# Side-chain replacements in a minibinder against an N-acetyltransferase domain

The target was an N-acetyltransferase domain-containing protein from Pseudomonadota.

Target sequence: MSDIERHVSDTKGRYVLTRDGVEAELTYSIMSPQRIIADHTGVPDALRGSGAGRELVERLVADARAEGVTIIALCPFVRAQASRHPEWADVFS

Starting binder sequence: SEFFFDFKNKAFSFEEAKKFVIFYLEEFGFELDEDILEFLDNEELAYNFFYTNRDYFADYLAQ

All structures and outcomes described here were computed predictions, not laboratory measurements.

## 1. p.Phe28Tyr/p.Ile36Glu

The p.Phe28Tyr/p.Ile36Glu variant was predicted to engage the target far less strongly than the starting design, which was kept. Binder Phe28, in helix 1, had rested against target Arg79, and binder Ile36, in helix 2, against target Ile72. The variant could not be placed reliably. A charge at a hydrophobic contact may have been costly, but neither replacement was tested alone.

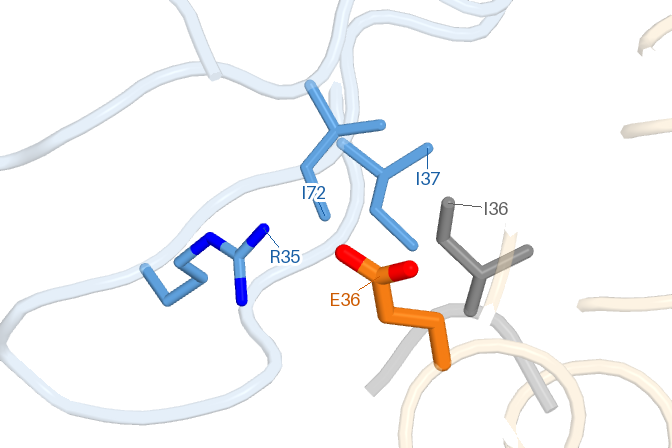
p.Ile36Glu overlaid on the earlier pose, with the old side chain gray, the new one orange, and target Arg35, Ile37 and Ile72 blue. In every panel, a dashed line is a polar contact in that particular model; the text counts only contacts that most of the models share.

## 2. p.Phe39Met/p.Thr52Ala

The p.Phe39Met/p.Thr52Ala variant's predicted affinity rose far above the starting design's, and both replacements were carried forward. In helix 2, binder Phe39 had touched target Ser29, Met31, Ile37 and Leu74; methionine kept only Ile37 and Leu74. In helix 3, binder Ala52 lay against target Asp39, whereas threonine had met target His40.

Elsewhere, binder Asn53 gained a hydrogen bond to target His40, binder Phe30 exchanged target Ala73 for Pro76, and binder Leu25 left target Leu74. The slimmer side chains may have let the helices settle differently, though neither could be credited individually.

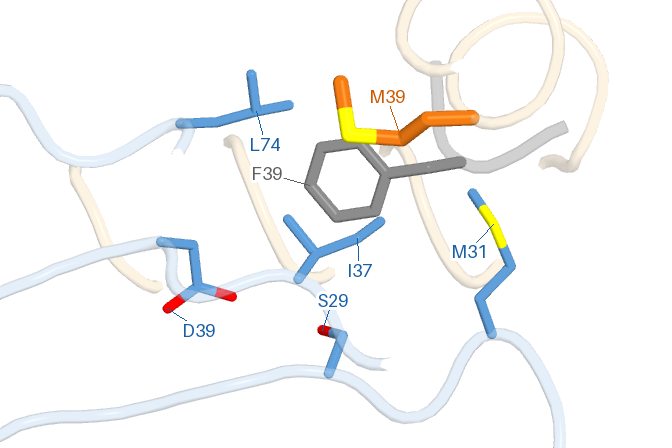
p.Phe39Met with target Ser29, Met31, Ile37, Asp39 and Leu74.

## 3. p.Glu44Arg/p.Ala58Glu

Modeling suggested that, upon p.Glu44Arg/p.Ala58Glu, the binder gained affinity, making this the best design so far. In helix 3, binder Arg44 preserved glutamate's contact with target Thr11 and added hydrogen bonds to the backbone of target Thr11 and Ile30. Binder Leu45 also picked up target Ile37. Binder position 58 made no lasting contact before or after, so arginine's reach and hydrogen-bond donors offered the likelier explanation, although it was not tested separately.

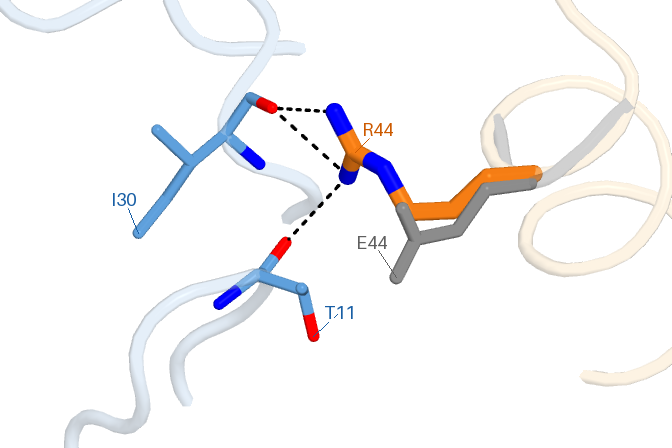
p.Glu44Arg with target Thr11 and Ile30.

## 4. p.Glu38Arg/p.Arg44Phe

p.Glu38Arg/p.Arg44Phe was predicted to impair binding severely and was discarded. Binder Glu38, in helix 2, had touched target Met31 and formed a salt bridge with target Arg35. Arginine there would face a like charge, while phenylalanine at binder position 44 could not donate side-chain hydrogen bonds to the target backbone. Either might explain why no dependable complex emerged.

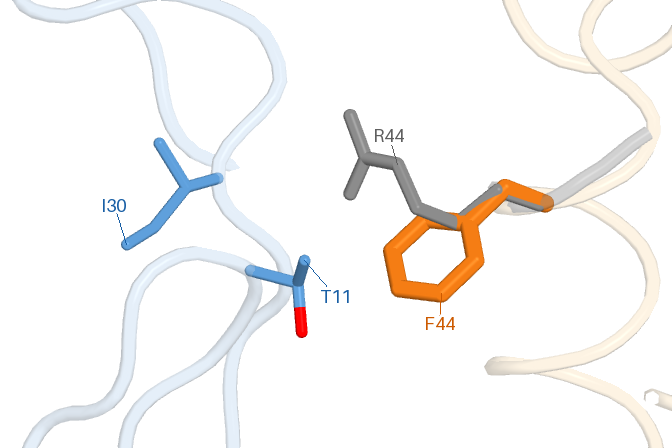
p.Arg44Phe overlaid on the earlier pose, with target Thr11 and Ile30.

## 5. p.Tyr24Phe/p.Phe30Ile

Carrying p.Tyr24Phe/p.Phe30Ile, the binder was expected to be much weaker than the best design so far. Binder Tyr24, in helix 1, had leaned on target Pro76, and binder Phe30, in the following loop, had covered target Leu74, Pro76 and Arg79. The variant's placement was uncertain, and this pair alone could not distinguish the loss of a hydroxyl from the loss of a ring.

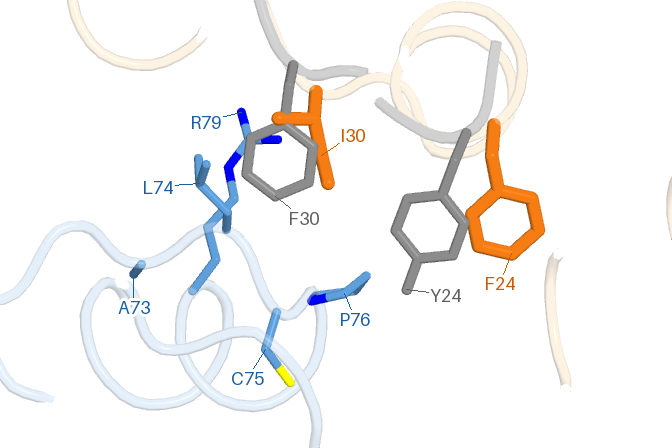
p.Tyr24Phe/p.Phe30Ile overlaid on the earlier pose, with target Ala73, Leu74, Cys75, Pro76 and Arg79.

## 6. p.Phe30Ile

When introduced alone, p.Phe30Ile greatly impaired predicted binding. Binder Ile30 still reached target Leu74 and Arg79 but missed Pro76, and the backbone of binder Gly29 lost its hydrogen bond to target Arg79. Hydrophobic character apparently could not substitute for a broad, flat ring. This replacement could have accounted for the preceding result, leaving the effect of p.Tyr24Phe unknown.

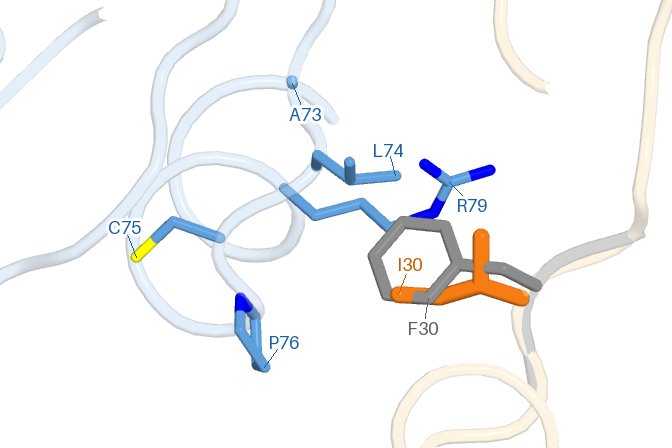
p.Phe30Ile with target Ala73, Leu74, Cys75, Pro76 and Arg79.

## 7. p.Phe28Gln

The p.Phe28Gln variant was modeled as engaging the target far less strongly than the best design so far. At the end of helix 1, binder Phe28 had packed against target Pro76 while its backbone hydrogen-bonded to target Arg79. No trustworthy arrangement was found with glutamine. Aromatic rings often sit favorably against proline, and a flexible polar amide probably replaced that surface poorly.

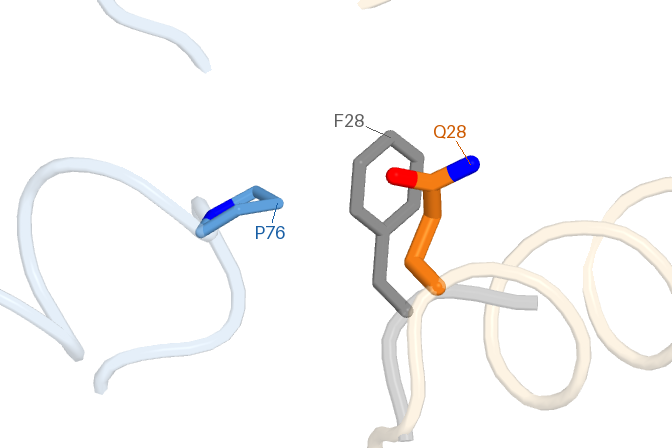
p.Phe28Gln overlaid on the earlier pose, with target Pro76.

## 8. p.Phe50Val

The p.Phe50Val variant's computed affinity rose above that of the best design so far, and the replacement was carried forward. Neither side chain at this helix 3 position made steady contact with the target. Nearby, binder Ala52 gained a backbone hydrogen bond to target His40, while binder Phe49 lost contact with target Leu74. The benefit seemed indirect, perhaps arising from a change in how helix 3 sat within the binder.

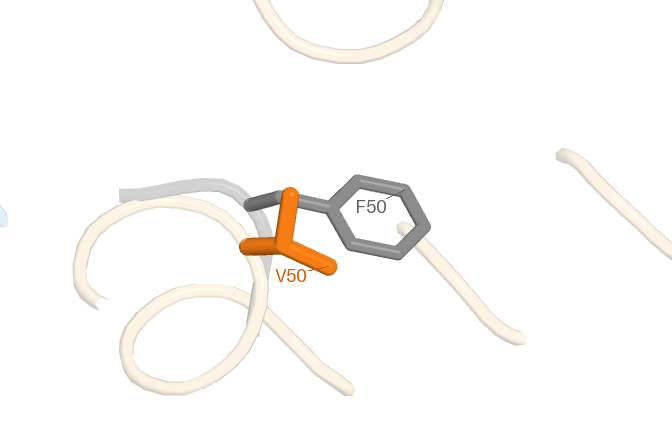
p.Phe50Val, with no target residue near enough to be drawn.

## 9. p.Phe30Ile

Modeling suggested that, upon p.Phe30Ile, the binder now containing Val50 lost affinity. Isoleucine again kept target Leu74 and Arg79 but missed Pro76. Backbone hydrogen bonds disappeared from binder Phe28 and Gly29 to target Arg79, and from binder Ala52 to target His40. Binder Phe49 regained target Leu74, apparently too little to compensate, so Phe30 stayed.

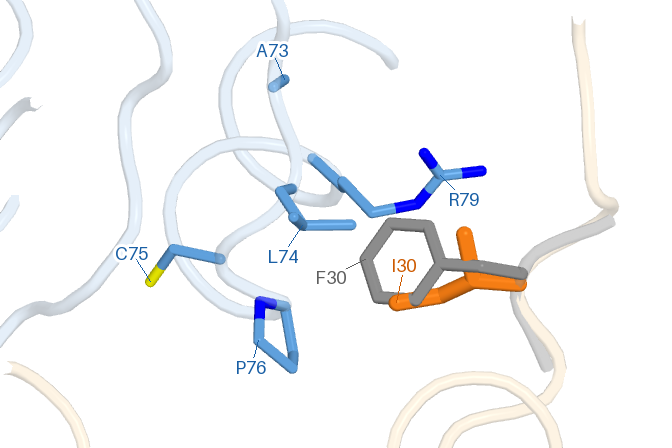
p.Phe30Ile beside target Ala73, Leu74, Cys75, Pro76 and Arg79.

## 10. p.Phe30Val

p.Phe30Val was predicted to weaken binding greatly. Shorter than isoleucine, binder Val30 touched only target Arg79, giving up both Leu74 and Pro76. Binder Phe28 and Gly29 lost their backbone hydrogen bonds to target Arg79, although binder Phe49 again met target Leu74. Valine was probably too small to span this patch.

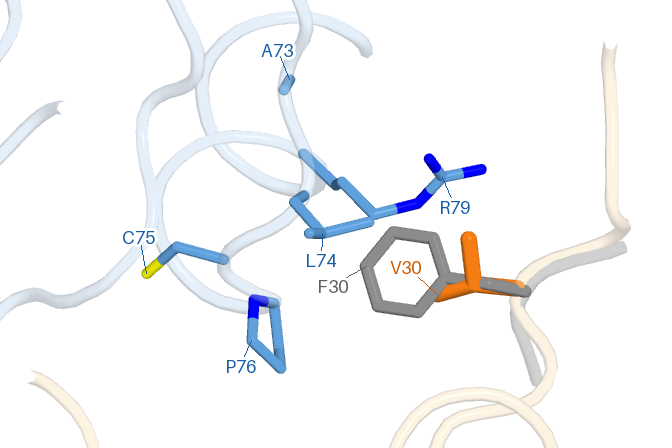
p.Phe30Val with target Ala73, Leu74, Cys75, Pro76 and Arg79.

## 11. p.Phe30Ala

Carrying p.Phe30Ala, the binder was predicted to be far weaker than the best design so far. Alanine only grazed target Leu74 and Arg79. Binder Tyr24 and Phe49 gained contact with target Leu74, while binder Leu45 lost target Ile37. The backbone hydrogen bonds to target Arg79 were not among the losses, suggesting that the ring's packing mattered in itself.

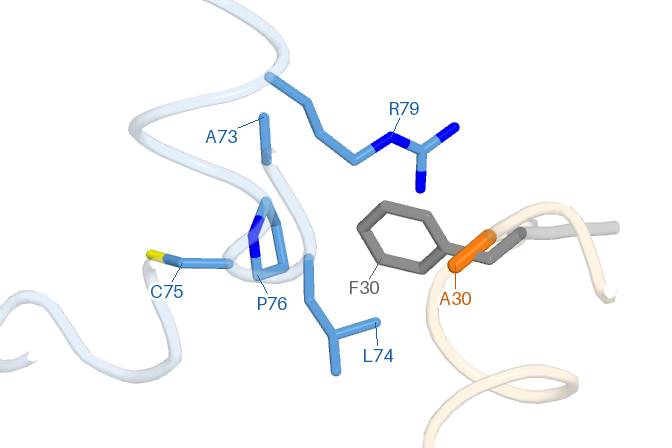
p.Phe30Ala with target Ala73, Leu74, Cys75, Pro76 and Arg79.

## 12. p.Phe30Ile/p.Tyr51Glu

When introduced together, p.Phe30Ile/p.Tyr51Glu impaired modeled binding. Binder Tyr51, in helix 3, had only brushed target Lys12, and glutamate formed no stable contact despite its complementary charge. Binder Ile30 again missed target Pro76, and binder Phe28 and Gly29 lost their hydrogen bonds to target Arg79. The result resembled that of variant 9, with no evident rescue by glutamate.

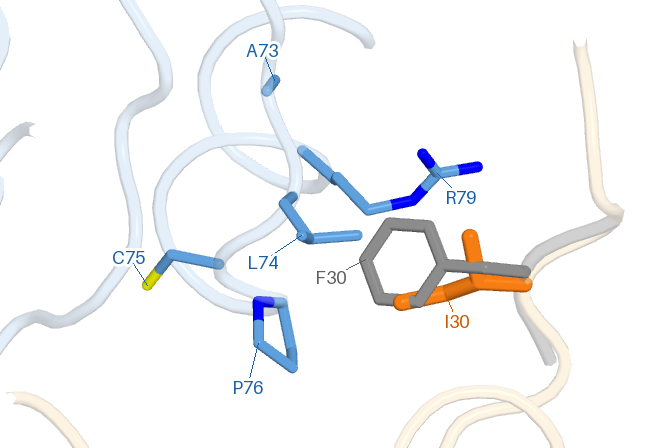
p.Phe30Ile near target Ala73, Leu74, Cys75, Pro76 and Arg79.

## 13. p.Leu45Glu

The p.Leu45Glu variant was expected to engage the target much less strongly than the best design so far. Binder Leu45, in helix 3, had nestled against target Met31 and Ile37. With glutamate, the binder found no convincing position, plausibly because a carboxylate would have to shed water against these nonpolar side chains without gaining a polar partner.

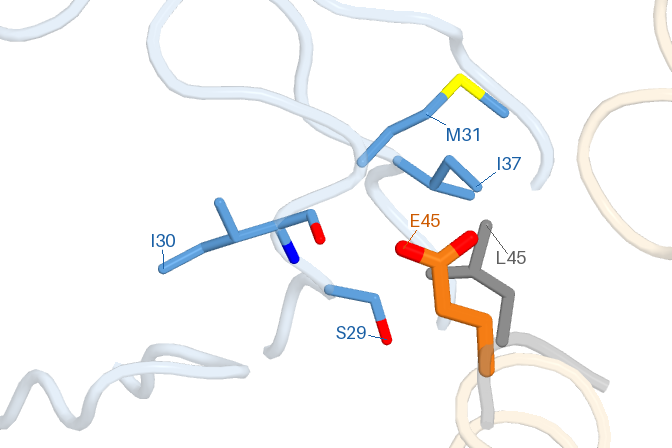
p.Leu45Glu overlaid on the earlier pose, with target Ser29, Ile30, Met31 and Ile37.

## 14. p.Phe30Ile/p.Arg44Ala

The p.Phe30Ile/p.Arg44Ala variant's predicted affinity sank below that of the best design so far. Binder Ala44 gave up arginine's contact with target Thr11 and its hydrogen bond to the backbone of target Ile30, and binder Asn48 lost its hydrogen bond to target Ser29. The familiar losses at target Pro76 and Arg79 also recurred. The decline was broadly like variant 9's, so any extra cost of removing arginine remained unclear.

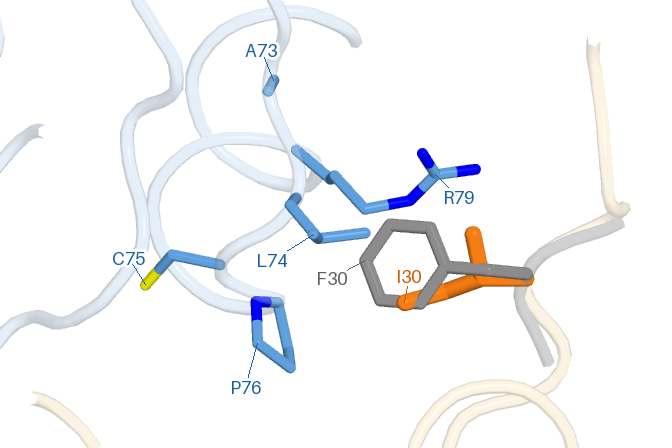
p.Phe30Ile alongside target Ala73, Leu74, Cys75, Pro76 and Arg79.

## 15. p.Phe49Trp

Modeling suggested that, upon p.Phe49Trp, the binder lost a great deal of affinity. In helix 3, tryptophan kept phenylalanine's contact with target Asp39 and added a hydrogen bond to the backbone of target Leu74. However, binder Phe28 and Gly29 lost their backbone hydrogen bonds to target Arg79. The bulkier ring may have gained its local bond at the expense of the wider fit.

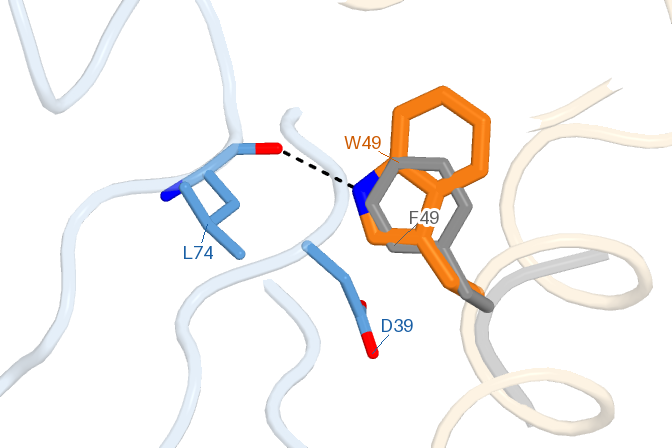
p.Phe49Trp with target Asp39 and Leu74.

## 16. p.Gly29His/p.Met39Glu

p.Gly29His/p.Met39Glu sharply reduced predicted binding. Binder Gly29 had hydrogen-bonded through its backbone to target Arg79, and binder Met39 had lain against target Ile37 and Leu74. The variant had no well-defined bound position. Histidine might have strained a loop suited to glycine, or glutamate might have been unwelcome on a hydrophobic patch; their effects were not separated.

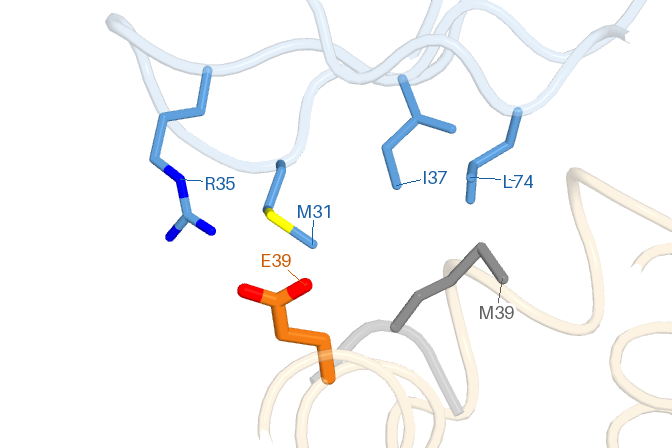
p.Met39Glu overlaid on the earlier pose, with target Met31, Arg35, Ile37 and Leu74.

## 17. p.Asn53Leu

Carrying p.Asn53Leu, the binder was computed to be far weaker than the best design so far. Binder Asn53, in helix 3, had hydrogen-bonded to target His40 and the backbone of target Asp39. Leucine, similar in size but nonpolar, could supply neither bond, which probably explained why the complex could not be modeled with confidence.

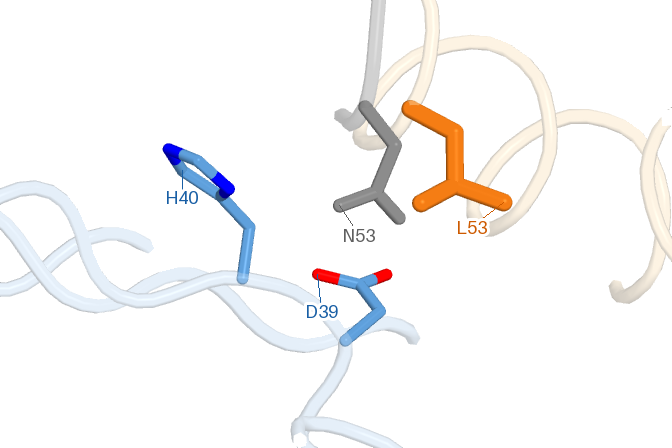
p.Asn53Leu overlaid on the earlier pose, with target Asp39 and His40.

## 18. p.Asn53Val

When introduced into the binder, p.Asn53Val severely impaired predicted binding. Again no reliable placement emerged. Valine, like leucine, lacked the amide that had engaged target Asp39 and His40. Similar results from two differently shaped hydrophobic residues pointed to missing polarity as the likely cause.

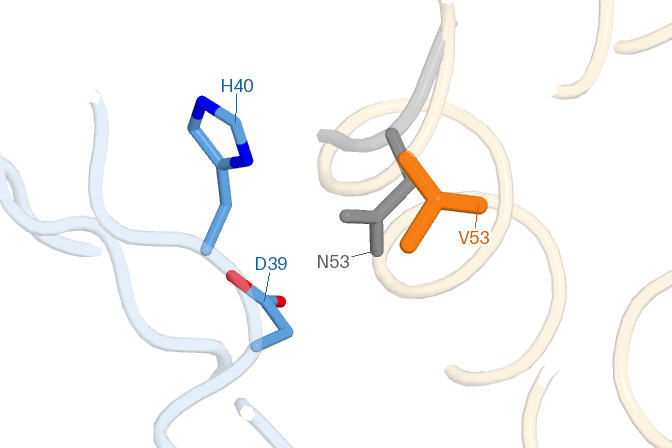
p.Asn53Val overlaid on the earlier pose, with target Asp39 and His40.

## The best design and what the predictions favored

Variant 8 was the best overall. It carried p.Phe39Met/p.Glu44Arg/p.Phe50Val/p.Thr52Ala/p.Ala58Glu and was predicted to bind far better than the starting design, with a confidently modeled interface.

Final binder sequence: SEFFFDFKNKAFSFEEAKKFVIFYLEEFGFELDEDILEMLDNERLAYNFVYANRDYFEDYLAQ

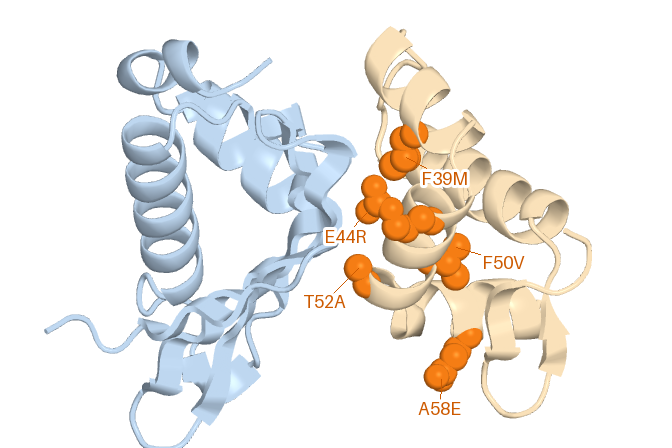
The whole final complex, with the target pale blue, the binder pale orange and side chains that differ from the start as orange spheres.

The predictions favored aromatic cover around target Pro76, supplied by binder Tyr24, Phe28 and Phe30, with backbone hydrogen bonds from binder Phe28 and Gly29 to target Arg79. Phe30 had the strongest support, since every smaller residue tried there fared worse. They also favored nonpolar side chains at binder positions 36, 39 and 45, over the patch formed by target Met31, Ile37 and Leu74.

Around that patch, the preferred design paired acidic binder Asp35 and Glu38 with target Arg35, reached the target backbone with binder Arg44, and set the amide of binder Asn53 against target Asp39 and His40. Small residues at binder positions 50 and 52 accompanied improvements, though only Val50 was tested alone.

The predictions argued against putting charges on the hydrophobic patch, shrinking binder Phe30, replacing the ring of binder Phe28 with an amide, enlarging binder Phe49 to tryptophan, or making binder position 53 nonpolar.